# Fitting an antibody to a helix-turn-helix surface

How do you grip a surface where lysines and arginines lie among exposed tyrosines and leucines? Acidic side chains can pair with the charges but are costly to pull out of water, while oily ones can cover the rings but may leave polar groups without partners. This is the problem posed by our target, an HTH cro/C1-type domain-containing protein from Moraxellaceae.

Target sequence: MRFRDFILKMTPEQLEKYAKAAGTTSGYLKTHLLYGYKEPRRKLRTALVQASNGQVSEQEVLQHFGLYPVQTLPNQNGNEVAI

Starting antibody Fv: VH: QVQLPESGPRLVKPSETLSLTCSVSGEIIRLDRGSYTWIRQHPGKGLEWIGNILDPDFTNYSPSLKTRLTISIDTSKNQFYLRLNSATAADTAVYYCARLHVIPVSPREYTLAMDVWGQGTTVTVSS VL: DIVMTQSPLSLPVTPGEPASISCRSSQSLVDIDGDTLLDWYLQKPGQSPQLLIYLVSNRFSGVPDRFSGSGSGTYFTLKISRVEAEDVGVYYCMQNLDEVFTFGQGTKVEIK

A model of the two together, with the target as the first chain:
């Protein structure tokens, strides 16, 4: 199952239990991990897989954080960002 | 270039619902790449975060407003909305919408920040 | 909620002189991976807030190099090496460590 879909299907109570089992918080998951821009270190990444009880593989977690397209876009502030 | 004009009634009666629209121009709303945020500022005071919409069914709300607050999105209109039920004089403020967007830290690192803000709209809650 | 406390709340300055603003959080802003989730915003008179600094020390696009941020854990500083007239306004620190974002009270920088 894709990591984004796994997060979005859970109730607030289920997400809290999952986050605690992974050593983080539901708020951190929703705010910083849902979009895949902030790659977790190996310890957190392994915990996210293990806490899913087989619903998400290590490869699916890695794919989530690697799905960000490499694209250069100018913005009005002069930054070019890979999105 | 991205712009986030806010709109809605400038005067709201007590006990009524405060309803605002943020119209996103210069980009199409994509919730898989960031989110949109409501922030308010009371007269002569600082900034107060209201909430984020992360997905049509996935929102984060300020605990102090959560029981009265709904943030929603209509991707077909490229707009997102604020509803604050049971308005009181304490809800009188300038309301901003902002984009919570992924920005670069280094070649391989990113973070979220509110990089684009609307011009703000003043809402007065009064009899 | 994480309480953000700024000092001073009012900072009159002479153009060309340095300015320093501090921000203290009620708990560490270091996330599980070791990143510190502290931003600075500037609201110039009559304008909307604008992003100034993100992740403690990174200047947003178009922000002059006279602005610098530093700090760690629970204590953070924004410095302006030489204040210019366009730098007047209210400066806010903000944390987004978790789902609830909080701002400091603001520091009003003005010309004396």
């Amino acid at each position: 199952m894709r990591f984004r879909d796994f997060i979005l299907k859970m109730t607030p109570e289920q997400l809290e239990k999952y986050a605690k089992a992974a050593g983080t918080t539901s708020g951190y998951l929703k705010t910083h991990l849902l979009y895949g821009y902030k790659e977790p270190r190996r310890k957190l990444r392994t915990a996210l897989v293990q806490a899913s009880n087989g619903q998400v593989s290590e490869q699916e977690v890695l794919q989530h954080f690697g799905l960000y397209p490499v694209q250069t876009l100018p913005n009005q502030n002069g930054n070019e960002v890979a999105i | 270039q991205v712009q986030l004009p806010e709109s809605g009634p400038r005067l709201v009666k007590p006990s009524e619902t405060l309803s605002l629209t943020c119209s996103v121009s210069g980009e199409i709303i994509r919730l898989d790449r960031g989110s949109y945020t409501w922030i308010r500022q009371h007269p002569g005071k600082g900034l107060e975060w209201i909430g984020n919409i992360l997905d049509p069914d996935f929102t984060n709300y300020s605990p102090s407003l959560k029981t009265r607050l709904t943030i929603s999105i209509d991707t077909s209109k490229n707009q997102f909305y604020l509803r604050l039920n049971s308005a009181t004089a304490a809800d009188t403020a300038v309301y901003y919408c902002a984009r919570l967007h992924v920005i670069p830290v280094s070649p391989r690192e990113y973070t979220l920040a509110m990089d684009v803000w609307g011009q703000g709209t003043t809402v007065t809650v009064s009899s | 909620d994480i309480v953000m406390t700024q000092s001073p709340l009012s900072l009159p300055v002479t153009p060309g002189e340095p300015a320093s603003i501090s921000c203290r959080s009620s708990q560490s802003l270091v996330d599980i991976d070791g990143d510190t989730l502290l931003d600075w915003y500037l609201q110039k008179p009559g304008q909307s807030p604008q992003l100034l600094i993100y992740l403690v020390s990174n200047r947003f696009s178009g922000v002059p190099d006279r602005f610098s941020g530093s700090g760690s854990g629970t204590y953070f500083t924004l410095k302006i090496s030489r204040v210019e007239a366009e730098d007047v306004g209210v400066y806010y620190c903000m944390q987004n460590l978790d789902e609830v974002f909080t701002f400091g009270q603001g520091t009003k920088v003005e010309i004396k």

Nothing here is measured: structures and binding outcomes are all computational predictions. Each variant is made from the reference, the best design so far, and compared with it. Numbering is sequential along each chain. Antibody residues are marked heavy-chain or light-chain, and all others belong to the target.

## Heavy-chain loops around Leu8, Lys30 and Tyr35

What is the expected binding outcome of heavy-chain G34F/F58I with light-chain L97Q?

Prediction: Probably diminished binding. Heavy-chain Phe58, in CDR-H2, lies against Leu8, Lys30 and Leu34, and the smaller isoleucine no longer reaches Leu34. That may matter, but the other two swaps, which only graze the target, cannot be ruled out.

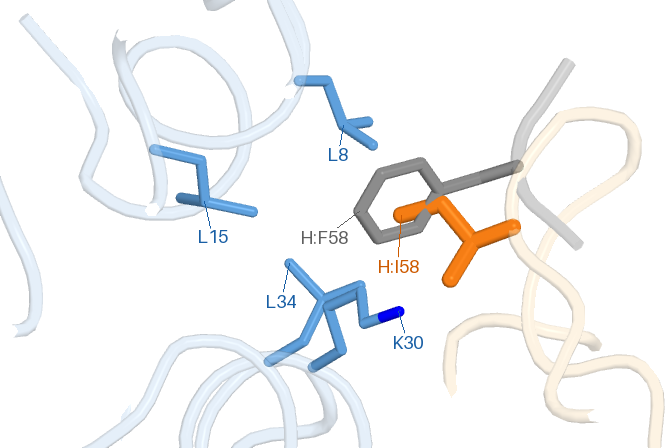
Heavy-chain F58I, with the old side chain gray, the new one orange and target Leu8, Leu15, Lys30 and Leu34 blue. These views use one predicted model apiece and draw its polar contacts as dashes; the text counts only contacts that most of the models share.

Do heavy-chain D55E/F58Y and light-chain G34E together affect binding?

Prediction: They seem to weaken it. Heavy-chain Tyr58 keeps the old ring's partners, while heavy-chain Glu55 retains a salt bridge to Arg4 but leaves Leu8. Heavy-chain Asn60 also loses its hydrogen bond to Lys30. No single swap can be blamed.

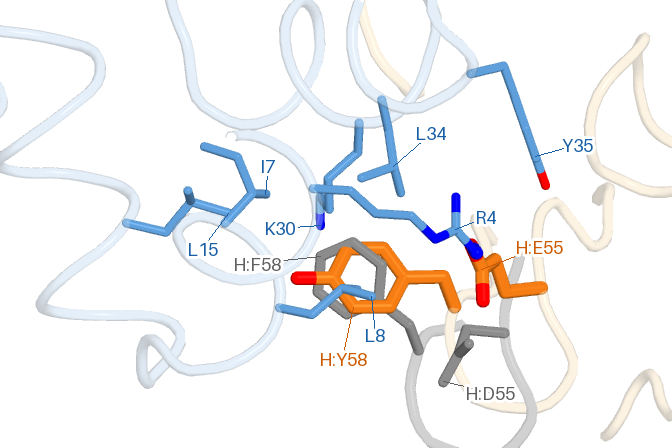
Heavy-chain D55E/F58Y near target Arg4, Leu8, Lys30 and Leu34.

Is heavy-chain S35P something you'd regret ordering?

Prediction: Probably; binding gets worse. Proline rests against Tyr35, which serine only brushes, but the antibody shifts. New contacts gather around Tyr35 while others to Leu8, Lys30 and Thr31 disappear, apparently a poor trade.

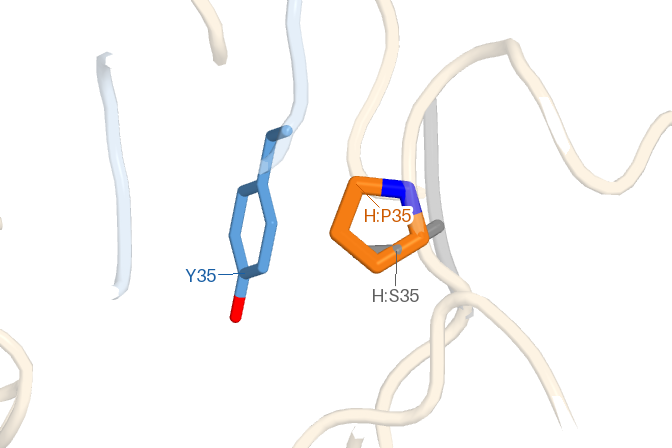
Heavy-chain S35P beside target Tyr35, with the old binder laid onto the new pose.

Does heavy-chain R33L with light-chain S61I damage the interface?

Prediction: Yes, binding likely suffers. Heavy-chain Arg33 skims Tyr35 and Tyr68, whereas leucine finds no lasting partner. Light-chain position 61 makes no stable contact either way. Packing on Tyr68, Pro40 and Lys38 is lost elsewhere, suggesting an indirect cost.

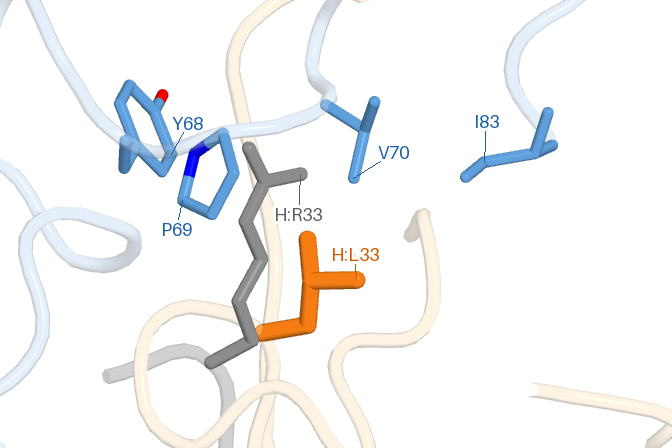
Heavy-chain R33L near target Tyr68, Pro69 and Val70.

What should we expect from heavy-chain D55L with light-chain F60L?

Prediction: Probably unchanged binding, so the reference stays. The salt bridge to Arg4 goes, the antibody repositions, and heavy-chain Phe58 picks up Ile7. The light-chain swap makes no lasting contact. That bridge therefore looks dispensable, or at least replaceable.

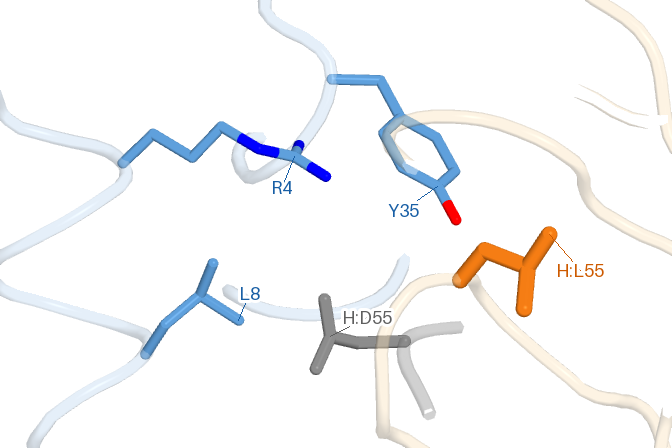
Heavy-chain D55L near target Arg4, Leu8 and Tyr35.

Does heavy-chain N60D affect how the antibody binds?

Prediction: It seems to: binding weakens. A hydrogen bond to Lys30 becomes a salt bridge, and heavy-chain Val102 loses Tyr68. The local contacts do not explain the decline, a reminder that pairing charges guarantees no gain.

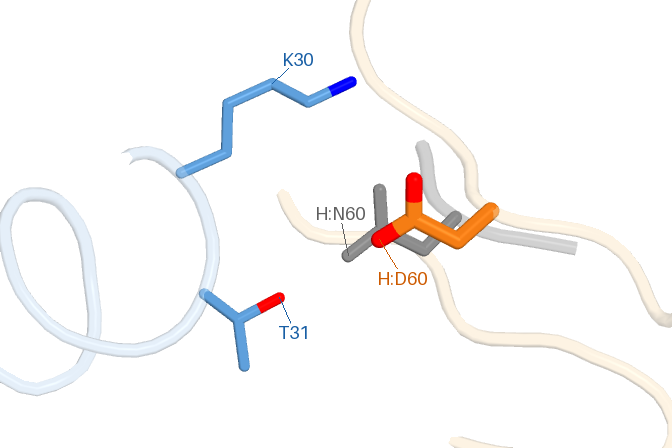
Heavy-chain N60D beside target Lys30 and Thr31.

## The surface around His32, Tyr37 and Tyr68

Would you regret ordering light-chain L37Y/N96L/E99D?

Prediction: No, binding improves, and this becomes the reference. Light-chain Tyr37 and light-chain Leu96 preserve their predecessors' contacts with His32, which gains a hydrogen bond from the backbone of light-chain Leu97. The shorter light-chain Asp99 keeps the salt bridge to Lys30 and now also nestles against it. A closer fit is plausible, though the credit belongs to the trio.

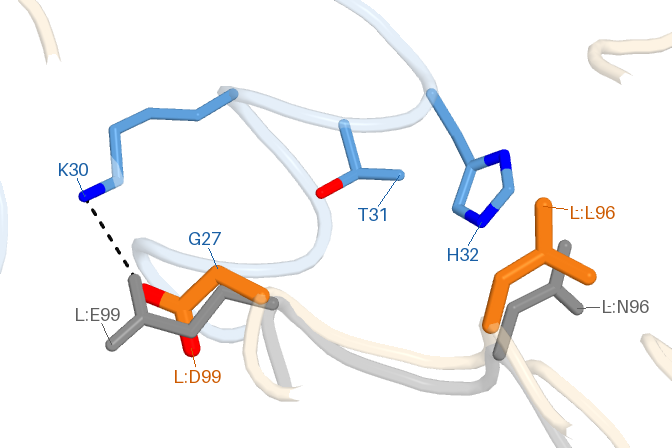
Light-chain N96L/E99D near target Gly27, Lys30, Thr31 and His32.

Would heavy-chain Y110G damage the interface?

Prediction: Yes, binding likely suffers. This CDR-H3 tyrosine touches target Tyr37, Tyr68 and Gln71 and hydrogen-bonds to the Pro69 backbone. Glycine offers only a backbone hydrogen bond to target Tyr37, apparently too little to replace a broad ring.

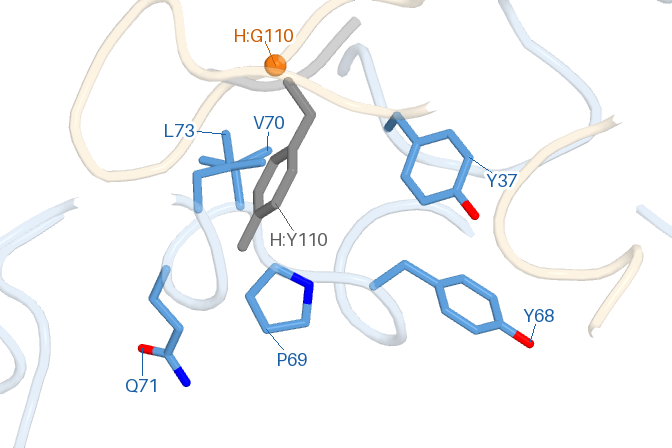
Heavy-chain Y110G among target Tyr37, Tyr68, Pro69 and Gln71.

What is the likely outcome of heavy-chain V102I with light-chain Y37S/D98E?

Prediction: Probably diminished binding. Heavy-chain Val102 meets target Tyr35, Tyr37 and Tyr68, but isoleucine keeps only Tyr37. Light-chain Ser37 hardly reaches His32, and lengthening light-chain Asp98 breaks its hydrogen bonds to the Gly27 and Tyr28 backbone. Any of these losses could contribute.

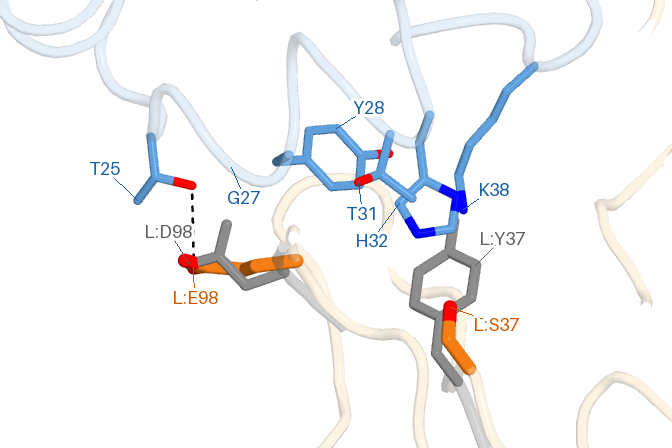
Light-chain Y37S/D98E near target Thr25, Gly27, Tyr28 and His32.

Does heavy-chain D55S/V102I make a difference to binding?

Prediction: It seems to: binding weakens. Serine gives up the Arg4 bridge and most contact with Leu8, while isoleucine again loses Tyr35 and Tyr68. Since an earlier variant tolerates losing that bridge, suspicion falls on the bulkier isoleucine, although it is never tested alone.

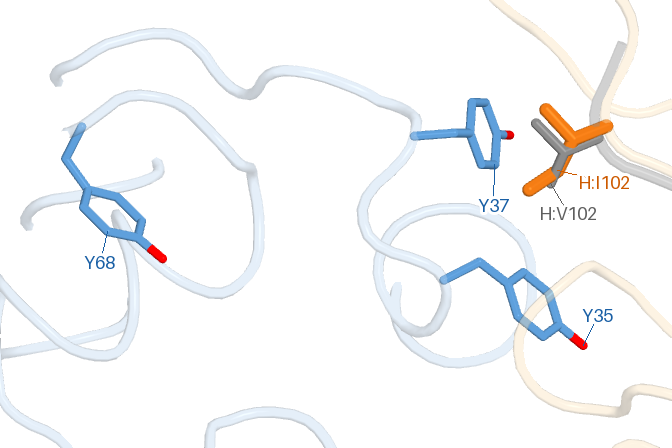
Heavy-chain V102I among target Tyr35, Tyr37 and Tyr68.

Is heavy-chain R33K a swap you'd regret?

Prediction: Not really; binding is about the same, and the reference stays. Both long, positively charged side chains lean on Tyr68, so arginine's particular head group seems unnecessary.

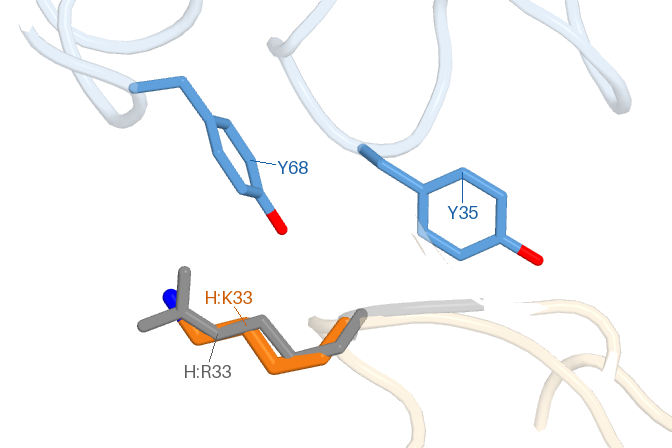
Heavy-chain R33K near target Tyr35 and Tyr68.

Does light-chain L96S harm the interface?

Prediction: Yes, binding likely suffers. The hydrogen bond to His32 comes from the backbone and survives, so the direct contact does not explain this. Leucine's bulk may help hold CDR-L3 in shape.

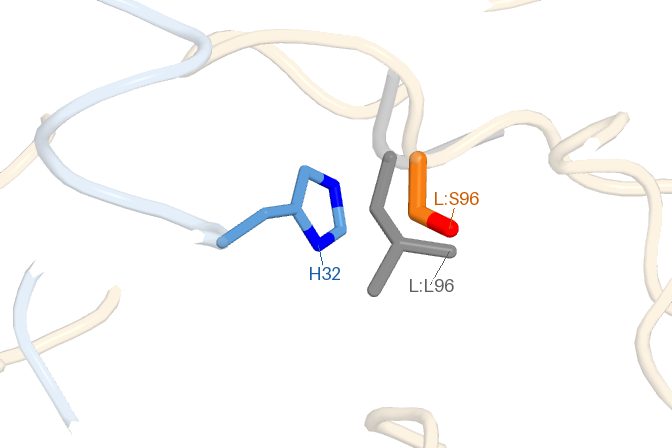
Light-chain L96S beside target His32.

What outcome is expected for heavy-chain T111V with light-chain D99P?

Prediction: Probably unchanged binding, and neither swap is kept. Heavy-chain position 111 only grazes target Tyr37 in either form. Proline stays against Gly27 but drops the salt bridge to Lys30, suggesting that this charge pair is also optional.

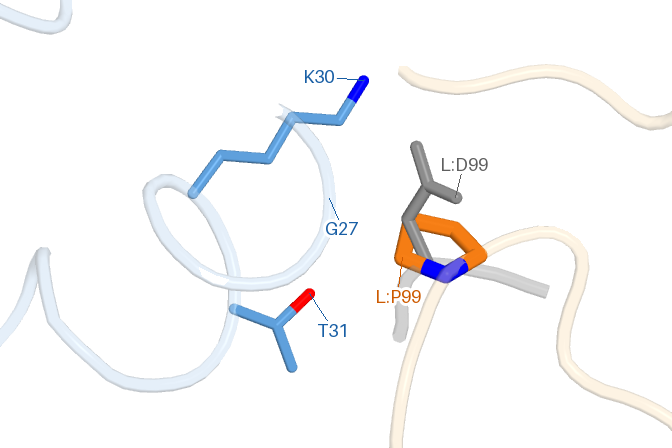
Light-chain D99P near target Gly27, Lys30 and Thr31.

## The Tyr28–Lys38 patch and the Leu8–Lys30 flank

Does light-chain D31S affect binding?

Prediction: It seems to: binding improves, giving a new reference. Serine stays against Tyr28 but gives up a hydrogen bond to it and a salt bridge to Lys38. Meanwhile light-chain Ile32 and light-chain Asp33 settle onto Tyr28, the latter adding a hydrogen bond. Removing a charge may let the acidic CDR-L1 loop fit the ring better.

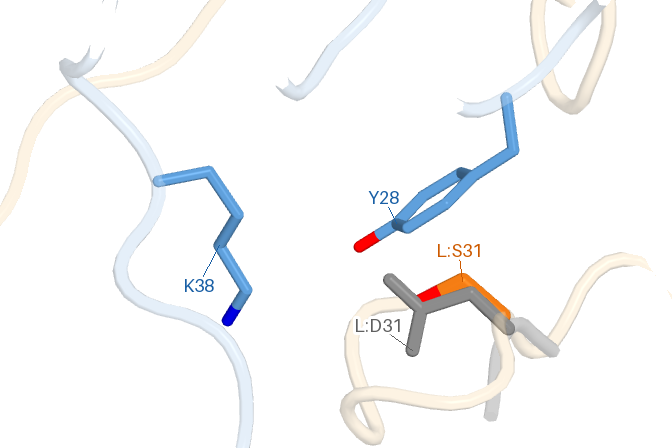
Light-chain D31S beside target Tyr28 and Lys38.

On this reference, would you regret ordering heavy-chain N60D?

Prediction: Not really; binding is essentially unchanged, and asparagine stays. The hydrogen bond to Lys30 again becomes a salt bridge, now with no loss elsewhere. The swap's cost seems to depend on its background, but it helps in neither case.

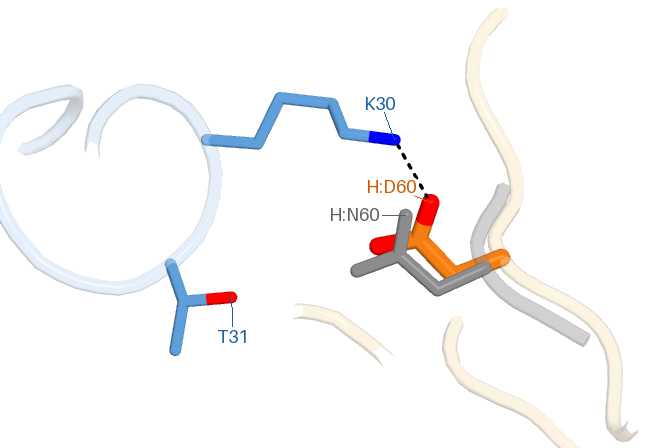
Heavy-chain N60D with target Lys30 and Thr31.

Would heavy-chain F58M with light-chain D33I damage the interface?

Prediction: No, it likely benefits binding, and both swaps enter the reference. Flexible methionine keeps Leu8 and Lys30 while releasing Leu15. Isoleucine sheds hydrogen bonds to Tyr28 and Arg41 but still covers Tyr28, Lys38 and Pro40, and heavy-chain Glu109 gains a bridge to Lys38. Covering that patch with hydrocarbon may cost less than burying an acid, though the two swaps' effects cannot be separated.

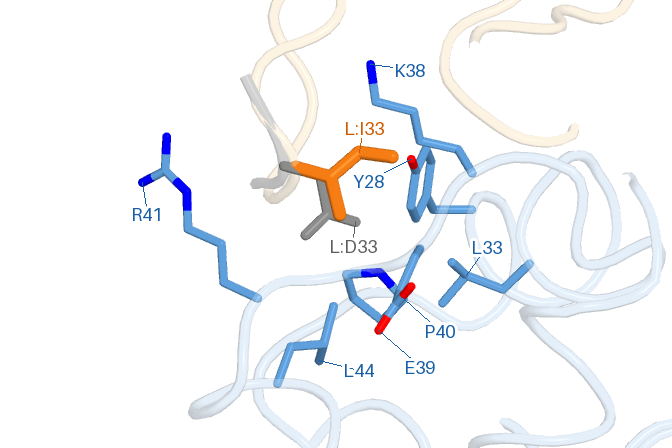
Light-chain D33I among target Tyr28, Lys38, Pro40 and Arg41.

What is the expected binding outcome of heavy-chain D32F/M58W/P107V?

Prediction: Probably greatly diminished binding. Heavy-chain Pro107 shares a backbone hydrogen bond with Gln71 and rests on Ala82 and Ile83, and valine keeps none of this. Tryptophan reaches Leu34, but heavy-chain Leu54 loses Lys30 and Leu34, perhaps through crowding. Heavy-chain position 32 still touches Arg4. The damage may have several sources.

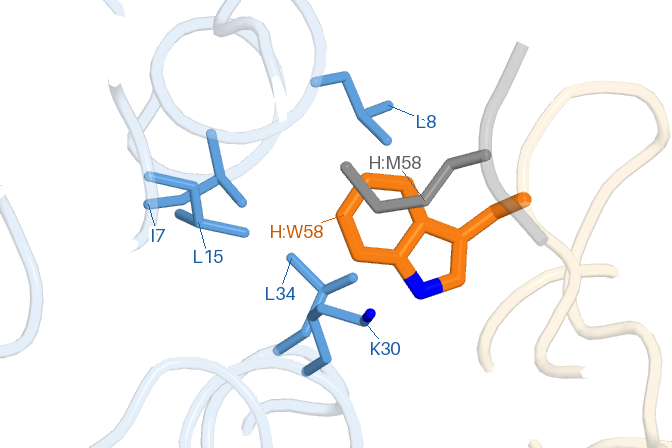
Heavy-chain M58W near target Leu8, Lys30 and Leu34.

Does light-chain S31D, restoring the original aspartate, affect binding?

Prediction: It doesn't appear to, so serine stays. Aspartate regains its bridge to Lys38 as heavy-chain Glu109 loses its own. Serine's earlier advantage may have depended on having another acid nearby, at light-chain position 33.

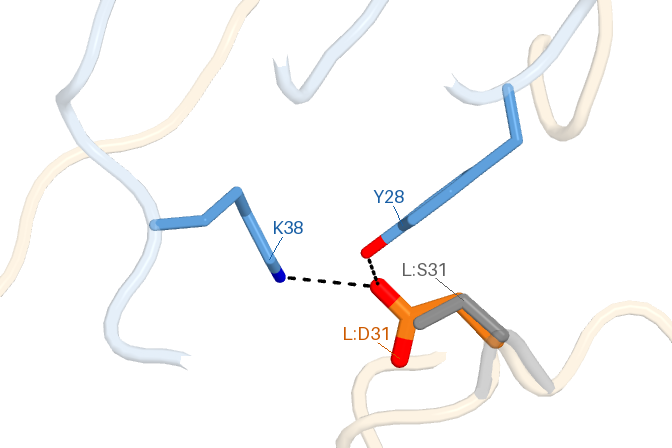
Light-chain S31D beside target Tyr28 and Lys38.

## The whole interface

The best design carries heavy-chain F58M and light-chain D31S/D33I/L37Y/N96L/E99D. It is predicted to bind far better than the start, and its interface is modelled with confidence.

Final sequence: VH: QVQLPESGPRLVKPSETLSLTCSVSGEIIRLDRGSYTWIRQHPGKGLEWIGNILDPDMTNYSPSLKTRLTISIDTSKNQFYLRLNSATAADTAVYYCARLHVIPVSPREYTLAMDVWGQGTTVTVSS VL: DIVMTQSPLSLPVTPGEPASISCRSSQSLVSIIGDTYLDWYLQKPGQSPQLLIYLVSNRFSGVPDRFSGSGSGTYFTLKISRVEAEDVGVYYCMQLLDDVFTFGQGTKVEIK

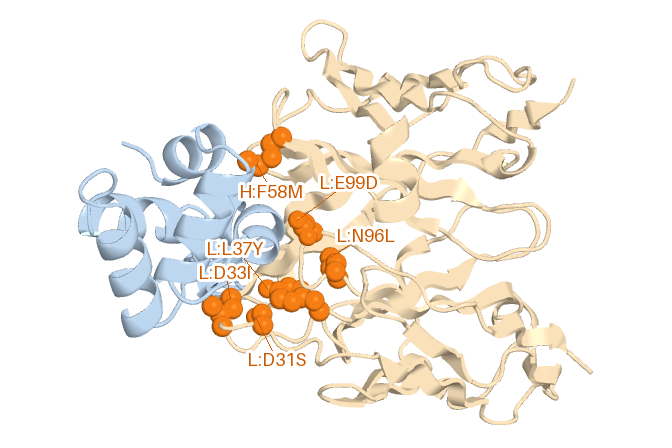
The final complex, with the target pale blue, the binder pale orange and side chains that differ from the start as orange spheres.

What does this target want? The predictions favor close packing around its aromatic residues. In CDR-H3, that means a ring at heavy-chain 110 and probably a compact valine at heavy-chain 102 against the tyrosines, with heavy-chain Pro107 best retained. Around His32, they favor leucine over serine at light-chain 96, accompanied by light-chain Tyr37. The short light-chain Asp98 appears well suited to reaching the Tyr28 backbone.

They also favor a less acidic CDR-L1 over Tyr28 and Pro40: isoleucine at light-chain 33, alongside which serine or aspartate serves at light-chain 31. That isoleucine is supported only together with methionine at heavy-chain 58, a flexible, nonpolar partner for Leu8 and Lys30.

The predictions argue against proline at heavy-chain 35, against stripping CDR-H3 of its packing, and against chasing salt bridges. Adding a bridge to Lys30 or Lys38 brings no predicted gain, and several existing ones can go at no apparent cost.